# Minibinder design against a Marinimicrobia restriction endonuclease

The binder covers two patches on its target, a restriction endonuclease from a Marinimicrobia bacterium. One is a phenylalanine-rich helix near the N-terminus, and the other is a surface of tyrosines bordered by arginines. The binder has 67 residues in three helices, the third of which reaches both patches.

Target: MIRRFIDAFDVFFYKLFQESDSKRKGHLFEEHLVDWILTREYYDLLHLTQDGYTNFFRYVKSSEYPNFKFQDRIGGKKFWVEAKYRTAWLGDFPDQYIYFLTESQLERYKEVDKILPVFIAVGTGNKAHNPNQIYLIPVRFIKVAYKIYKKYLLPFEIDNAFKFPDEKKHELALPPQTLWERLDP

Starting binder: GFTLEELRQLRGVAAWLMAMSDREFRRVVRREGRRFGLDLSDDDLDDARIRVAELYDEYDREIRALQ

Structure prediction before any mutation:
């Protein structure tokens, strides 16, 4: 019998490779973080040594390092932030989850965390430039790769423009003390 | 939309990829990317691994809805 349907292998990879919109949304969430959360009122976005970009505030990406390196302008301490955006939660209440870090990424970020603190910023829902929820969790508290449950992220939620649409940017900016307290819950 | 049998096959491809080591996954997906004219970076491959898991769950939900 001659095969009469699309090869599931090829169909799967075709669908997998149609993801250009996900990269655009990731970039929009990164911009949101710098504009609303980790703002210049409290933080300087540092230039990474491997960059080739045209101005100081351009983001430097490395497969081995998190998206951003920042410096707390008040205390002088430096830290890394990895930004991840997901359009929707998976699963059913009360066990909603998302996929966010591979084992390889988690391992690498934990090694970086031994030198300077690494935070994972997770935006979920609505729009990448204005997510329903934003969480900021130190990588050292992430025990398992791939899935992270909403209930695990709840203690790390931060205020955001979606939940507080009448707040101005400076009212939503994350104070450094609030950031550093996350390392010592 | 996909038939129940097609969904089971698609879920099977996702499961097969999810069971791979990171090294084997990168080799397979990069090779398939080249067949589709793509030169995937390490960041693209990390994103792909996450997306494979999401597709598995999507197909699994659709299968359960049809059974």
């Amino acid at each position: 019998m001659i095969r009469r349907f699309i090869d599931a292998f090829d169909v799967f990879f075709y669908k997998l490779f149609q993801e250009s919109d996900s990269k655009r949304k990731g970039h929009l969430f990164e911009e949101h973080l710098v504009d609303w959360i980790l703002t210049r009122e409290y933080y300087d976005l540092l230039h990474l040594t491997q960059d080739g970009y045209t101005n100081f505030f351009r983001y430097v990406k490395s497969s081995e390092y998190p998206n951003f390196k920042f410096q707390d302008r008040i205390g002088g301490k430096k830290f890394w932030v990895e930004a991840k955006y997901r359009t929707a939660w998976l699963g059913d209440f009360p066990d909603q989850y998302i996929y966010f870090l591979t084992e390889s990424q988690l391992e690498r970020y934990k090694e970086v965390d031994k030198i300077l603190p690494v935070f994972i910023a997770v935006g979920t829902g609505n729009k990448a430039h204005n997510p329903n929820q934003i969480y900021l969790i130190p990588v050292r508290f992430i025990k398992v790769a791939y899935k992270i449950y909403k209930k695990y992220l709840l203690p790390f939620e931060i205020d955001n423009a979606f939940k507080f649409p009448d707040e101005k940017k400076h009212e939503l900016a994350l104070p450094p003390q609030t950031l550093w307290e996350r390392l010592d819950p | 939309g996909f038939t129940l049998e097609e969904l089971r096959q698609l879920r099977g491809v996702a499961a097969w990829l999810m069971a791979m080591s990171d090294r084997e996954f990168r080799r397979v997906v990069r090779r398939e990317g080249r067949r589709f004219g793509l030169d995937l970076s390490d960041d693209d491959l990390d994103d792909a691994r996450i997306r494979v898991a999401e597709l598995y769950d999507e197909y699994d939900r659709e299968i359960r809805a049809l059974q």

All structures and binding outcomes here are computational estimates, and none has been measured. Each step applies binder mutations to the current lead, the best design up to that point.

Step 1. Leucine 38 goes to proline and alanine 53 to phenylalanine. Leu38 rests on target Phe17, and Ala53, in helix 3, on target Tyr99. The design ranks higher and becomes the current lead. Pro38, in a loop, makes no lasting contact, while Phe53 reaches both Tyr99 and Tyr146 of the target. Aromatic packing is a plausible source of the gain, though neither mutation is tested alone.

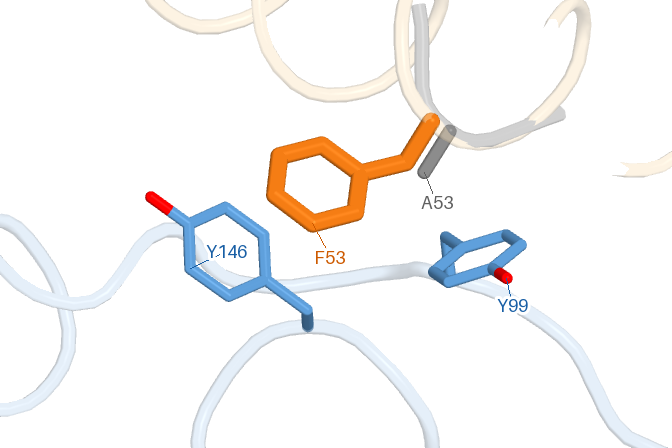
Alanine 53 to phenylalanine beside target Tyr99 and Tyr146, with the old side chain gray, the new one orange and target residues blue. Dashes in these pictures mark polar contacts in a single prediction; the discussion ignores those that don't recur across predictions.

Step 2. The mutations are glycine 33 to asparagine and phenylalanine 53 to leucine. Gly33, in helix 2, grazes target Phe17, and Phe53 lies against target Tyr99 and Tyr146. Predicted affinity falls, and both are dropped. Leu53 still meets the tyrosines, and Asn33 settles on target Phe17 as binder Leu40 loses it. A ring may suit the tyrosines better, or the asparagine may disturb nearby packing.

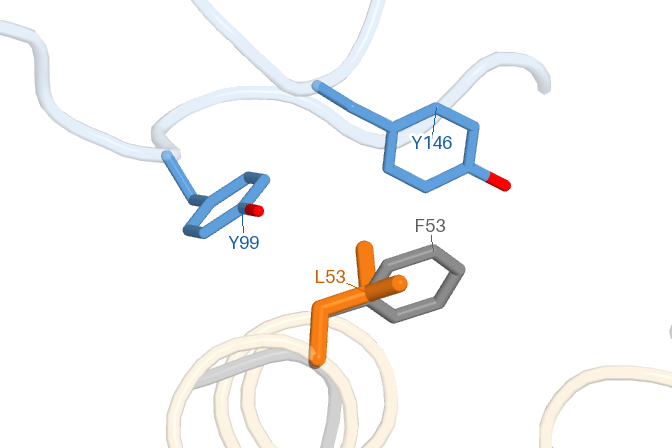
Phenylalanine 53 to leucine, with target Tyr99 and Tyr146.

Step 3. Alanine 14 to valine alters a helix 1 residue that touches target Phe12. The variant scores below the current lead and is set aside. Val14 keeps that contact, but binder Leu10 and Val13 lose theirs with the same ring, suggesting that the branched side chain crowds its neighbors away.

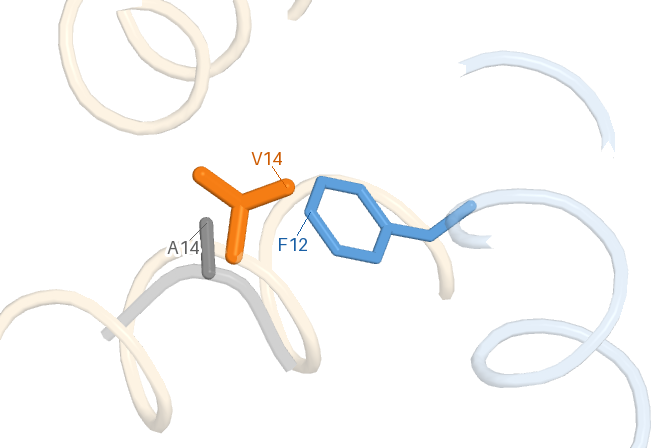
Alanine 14 to valine, with target Phe12.

Step 4. This step combines leucine 10 to alanine, leucine 17 to glutamine and valine 29 to glycine. On the target helix, Leu10 covers Ala8, Val11 and Phe12, Leu17 covers Phe12 and Phe13, and Val29 meets Phe17. The set is predicted to be neutral and is not kept. The binder shifts, Gln17 meets target Phe9, and binder Asp22 gains hydrogen bonds to target Glu103 and Ser104. These may offset the lost hydrophobic packing.

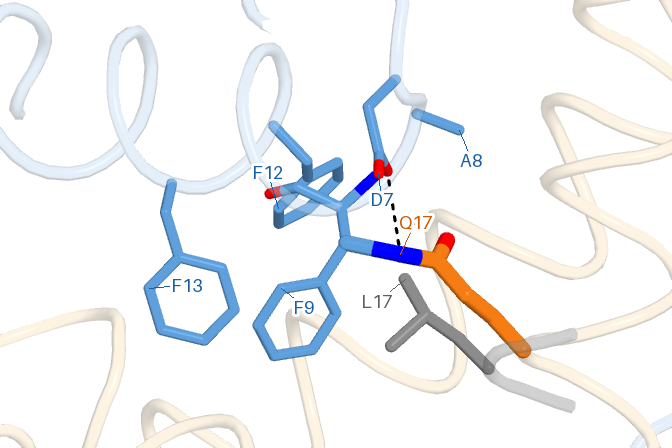
Leucine 17 to glutamine, near target Phe9, Phe12 and Phe13.

Step 5. Arginine 8 changes to isoleucine, phenylalanine 53 to alanine and aspartate 57 to alanine. Arg8 has no regular target partner, Phe53 contacts target Tyr99 and Tyr146, and Asp57 hydrogen-bonds to target Tyr97 and Tyr99. The result is expected to be a weaker binder and is discarded. None of the new residues engages the target, and the binder moves, breaking two salt bridges. Losing hold of the tyrosines is the likely cause, though the mutations cannot be weighed separately.

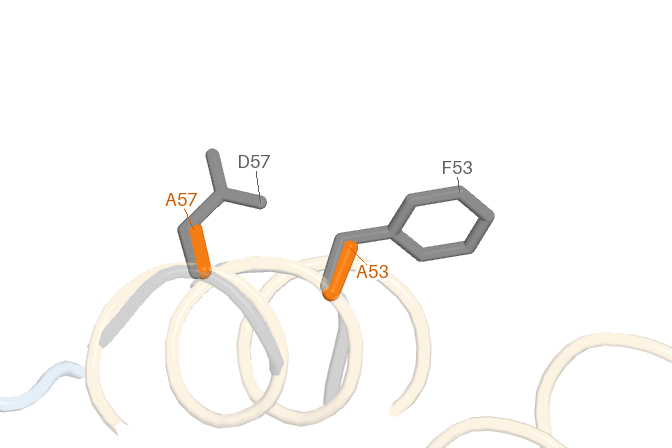
Aspartate 57 to alanine and phenylalanine 53 to alanine, with the old binder superimposed on the new pose.

Step 6. Valine 13 to isoleucine adds one carbon to a helix 1 residue lying among target Phe5, Ala8, Phe9 and Phe12. Predicted affinity rises, and the mutation is carried forward. Ile13 touches the same residues except Phe5, so the contacts do not explain the gain. It may simply fill the hydrophobic space more snugly.

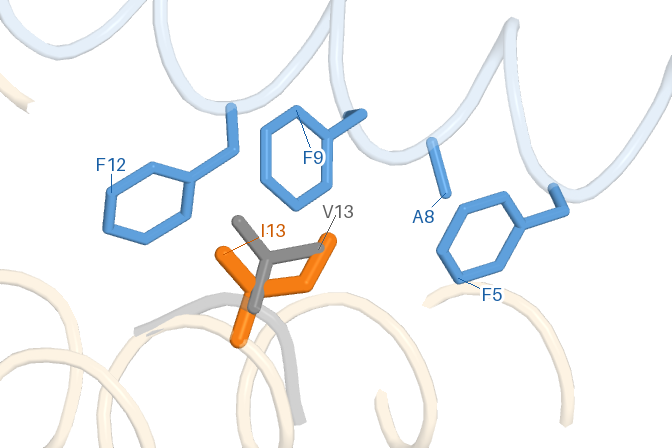
Valine 13 to isoleucine, with target Phe5, Ala8, Phe9 and Phe12.

Step 7. Isoleucine 50, in helix 3, goes to alanine. It occupies a pocket formed by target Tyr99, Phe100, Leu101, Thr102 and Tyr146. The design ranks far lower, so the current lead stands. Ala50 holds none of these contacts, presumably because a methyl group cannot reach the pocket walls. As a lone mutation, it points to this position as an anchor.

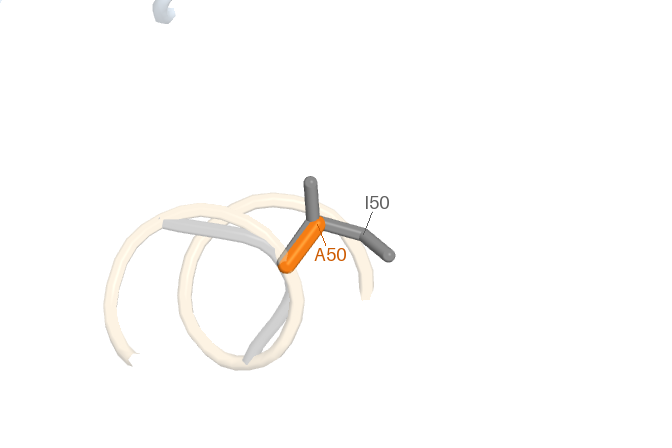
Isoleucine 50 to alanine, with the old binder overlaid on the new pose.

Step 8. Helix 2 receives valine 28 to isoleucine, glutamate 32 to aspartate and arginine 35 to lysine. Val28 brushes target Phe13, Glu32 lies on target Phe9 and Phe13, and Arg35 forms a salt bridge with target Asp10. The variant ranks about level with the current lead, which stays. Lys35 preserves the salt bridge, while Ile28 and Asp32 only skim Phe13. The conserved charges may explain the tolerance.

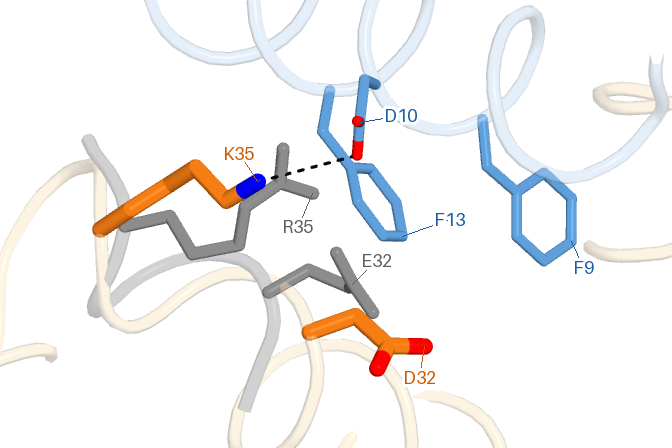
Glutamate 32 to aspartate and arginine 35 to lysine, with target Phe9, Asp10 and Phe13.

Step 9. The mutations are leucine 40 to valine, aspartate 42 to glutamate and aspartate 46 to proline. Leu40 touches target Phe17 and Asp42 target Ser63, while Asp46 meets target Gln105 and pairs with target Arg108. Predicted affinity falls sharply, and none is kept. In a shifted pose, Val40 contacts target Phe17 and Phe57, but Glu42 and Pro46 have no stable partners. Proline is the natural suspect, since it removes a salt bridge and can distort helix 3, but its effect is not isolated.

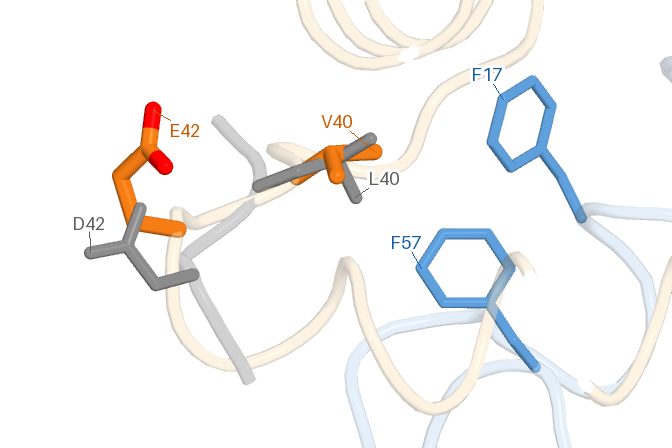
Leucine 40 to valine and aspartate 42 to glutamate, with target Phe17 and Phe57 and the old binder overlaid on the new pose.

Step 10. Isoleucine 50 to leucine changes the branching of the side chain that sits against target Tyr99 through Thr102 and Tyr146. The mutation is predicted to be beneficial and joins the current lead. Leu50 meets the same target residues, and binder Leu55 regains a contact with target Lys15. Leucine may match the pocket's shape better, and it is also more readily accommodated in a helix.

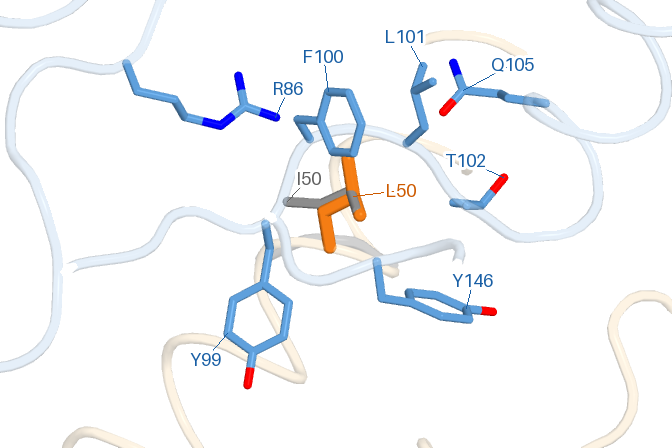
Isoleucine 50 to leucine, among target Tyr99, Phe100, Leu101, Thr102 and Tyr146.

Step 11. Proline 38 goes to leucine, leucine 50 to lysine and aspartate 57 to alanine. Pro38 has no firm target contact, Leu50 fills the pocket, and Asp57 bonds to target Tyr97 and Tyr99. This design scores far below the current lead and is dropped. The binder repositions, with Leu38 reaching target Phe17, Ser20 and Asp21 while Lys50 and Ala57 disengage. A charge is probably unwelcome in the largely nonpolar pocket, and the missing hydrogen bonds may add to the cost.

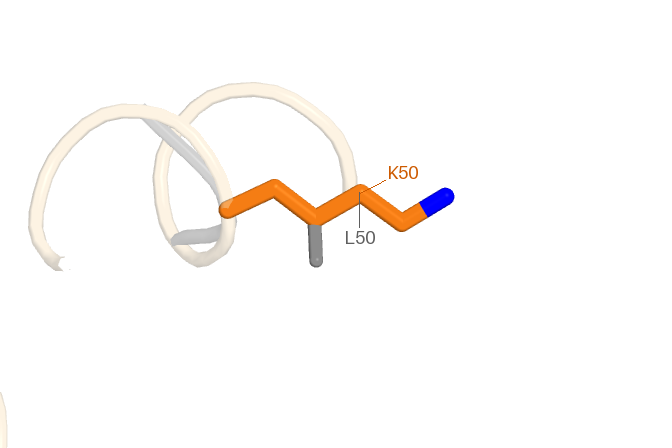
Leucine 50 to lysine, with the old binder superimposed on the new pose.

Step 12. Each helix takes a mutation: glutamate 6 to arginine, glutamate 32 to valine and arginine 51 to lysine. Glu6 lacks a consistent partner, Glu32 lies on target Phe9 and Phe13, and Arg51 touches target Leu16 and pairs with target Glu19, close to target Lys15. The design ranks higher and becomes the current lead. Arg6, Val32 and Lys51 contact target Ala8, Phe13 and Leu16 respectively, and binder Arg49 gains a hydrogen bond to target Tyr146. Removing a charge from the aromatic patch may help, as may easing repulsion from Lys15, despite the lost salt bridge. No one mutation can be credited.

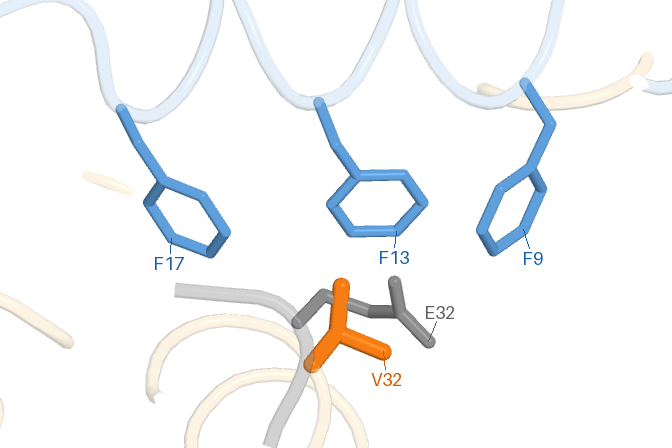
Glutamate 32 to valine, with target Phe9, Phe13 and Phe17.

Step 13. Arginine 6 to valine replaces a side chain that leans on target Ala8. Predicted affinity holds steady, and Arg6 stays. Val6 loses the contact, which therefore seems dispensable. The gain in step 12 more likely comes from position 32 or 51, or from removing Glu6.

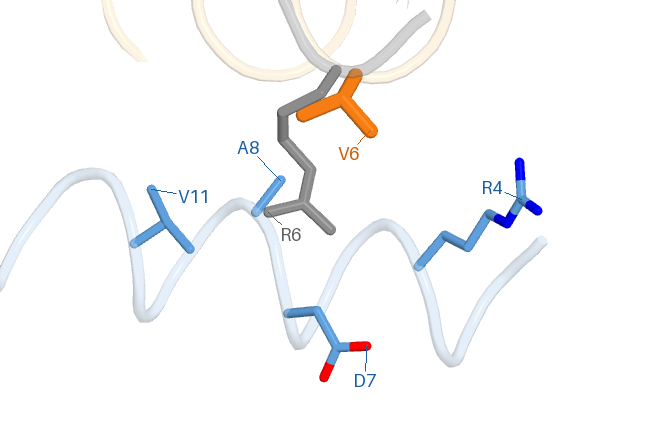
Arginine 6 to valine, near target Arg4, Asp7, Ala8 and Val11.

Step 14. Leucine 17, which contacts target Phe12 and Phe13 from helix 1, changes to phenylalanine. The mutation is predicted to be deleterious and is not adopted. The new ring meets target Phe9 and Phe12 but misses Phe13, and binder Arg49 loses its hydrogen bond to target Tyr146. A rigid ring may fit poorly here, whereas flexible glutamine is tolerated within the combination of step 4.

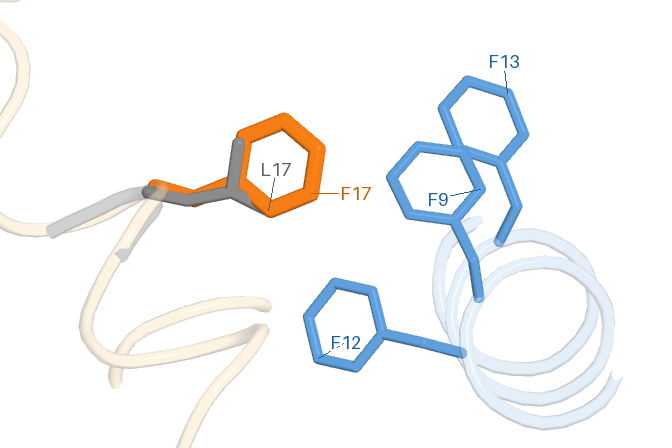
Leucine 17 to phenylalanine, with target Phe9, Phe12 and Phe13.

Step 15. Aspartate 43 to glycine removes a side chain early in helix 3 that only grazes target Ser63. The variant ranks about the same, leaving the current lead unchanged. Gly43 makes no persistent contact, consistent with a peripheral position.

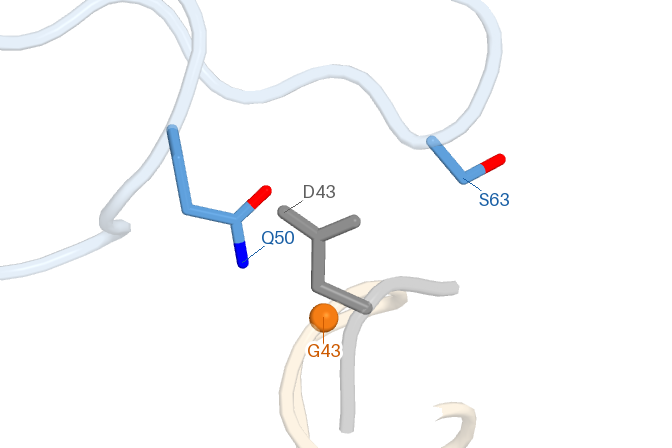
Aspartate 43 to glycine, near target Gln50 and Ser63.

The best design overall comes from step 12 and ranks far higher than the start, with a confidently predicted interface. It carries Arg6, Ile13, Val32, Pro38, Leu50, Lys51 and Phe53.

Final binder: GFTLERLRQLRGIAAWLMAMSDREFRRVVRRVGRRFGPDLSDDDLDDARLKVFELYDEYDREIRALQ

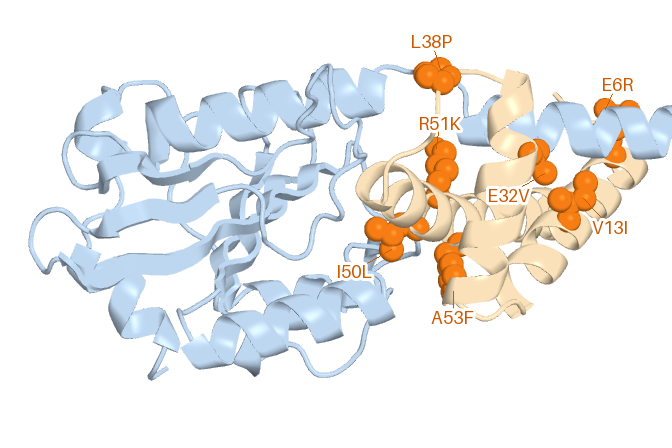
The final complex, with the target pale blue, the binder pale orange and side chains that differ from the start as orange spheres.

At the tyrosine patch, the predictions favor a large aliphatic side chain at binder position 50, with leucine ahead of isoleucine. Evidence from combined mutations also supports an aromatic ring at 53, a hydrogen-bonding aspartate at 57 and an aspartate at 46 facing target Arg108. Along the target's phenylalanine-rich helix, they favor carefully sized nonpolar binder residues: isoleucine at 13, alanine at 14, leucine at 17 and possibly valine at 32. Binder positions 6 and 43 appear tolerant. The changes to avoid, as modelled, are extra bulk at 14, phenylalanine at 17, alanine at 50, and probably a charge at 50 or proline at 46.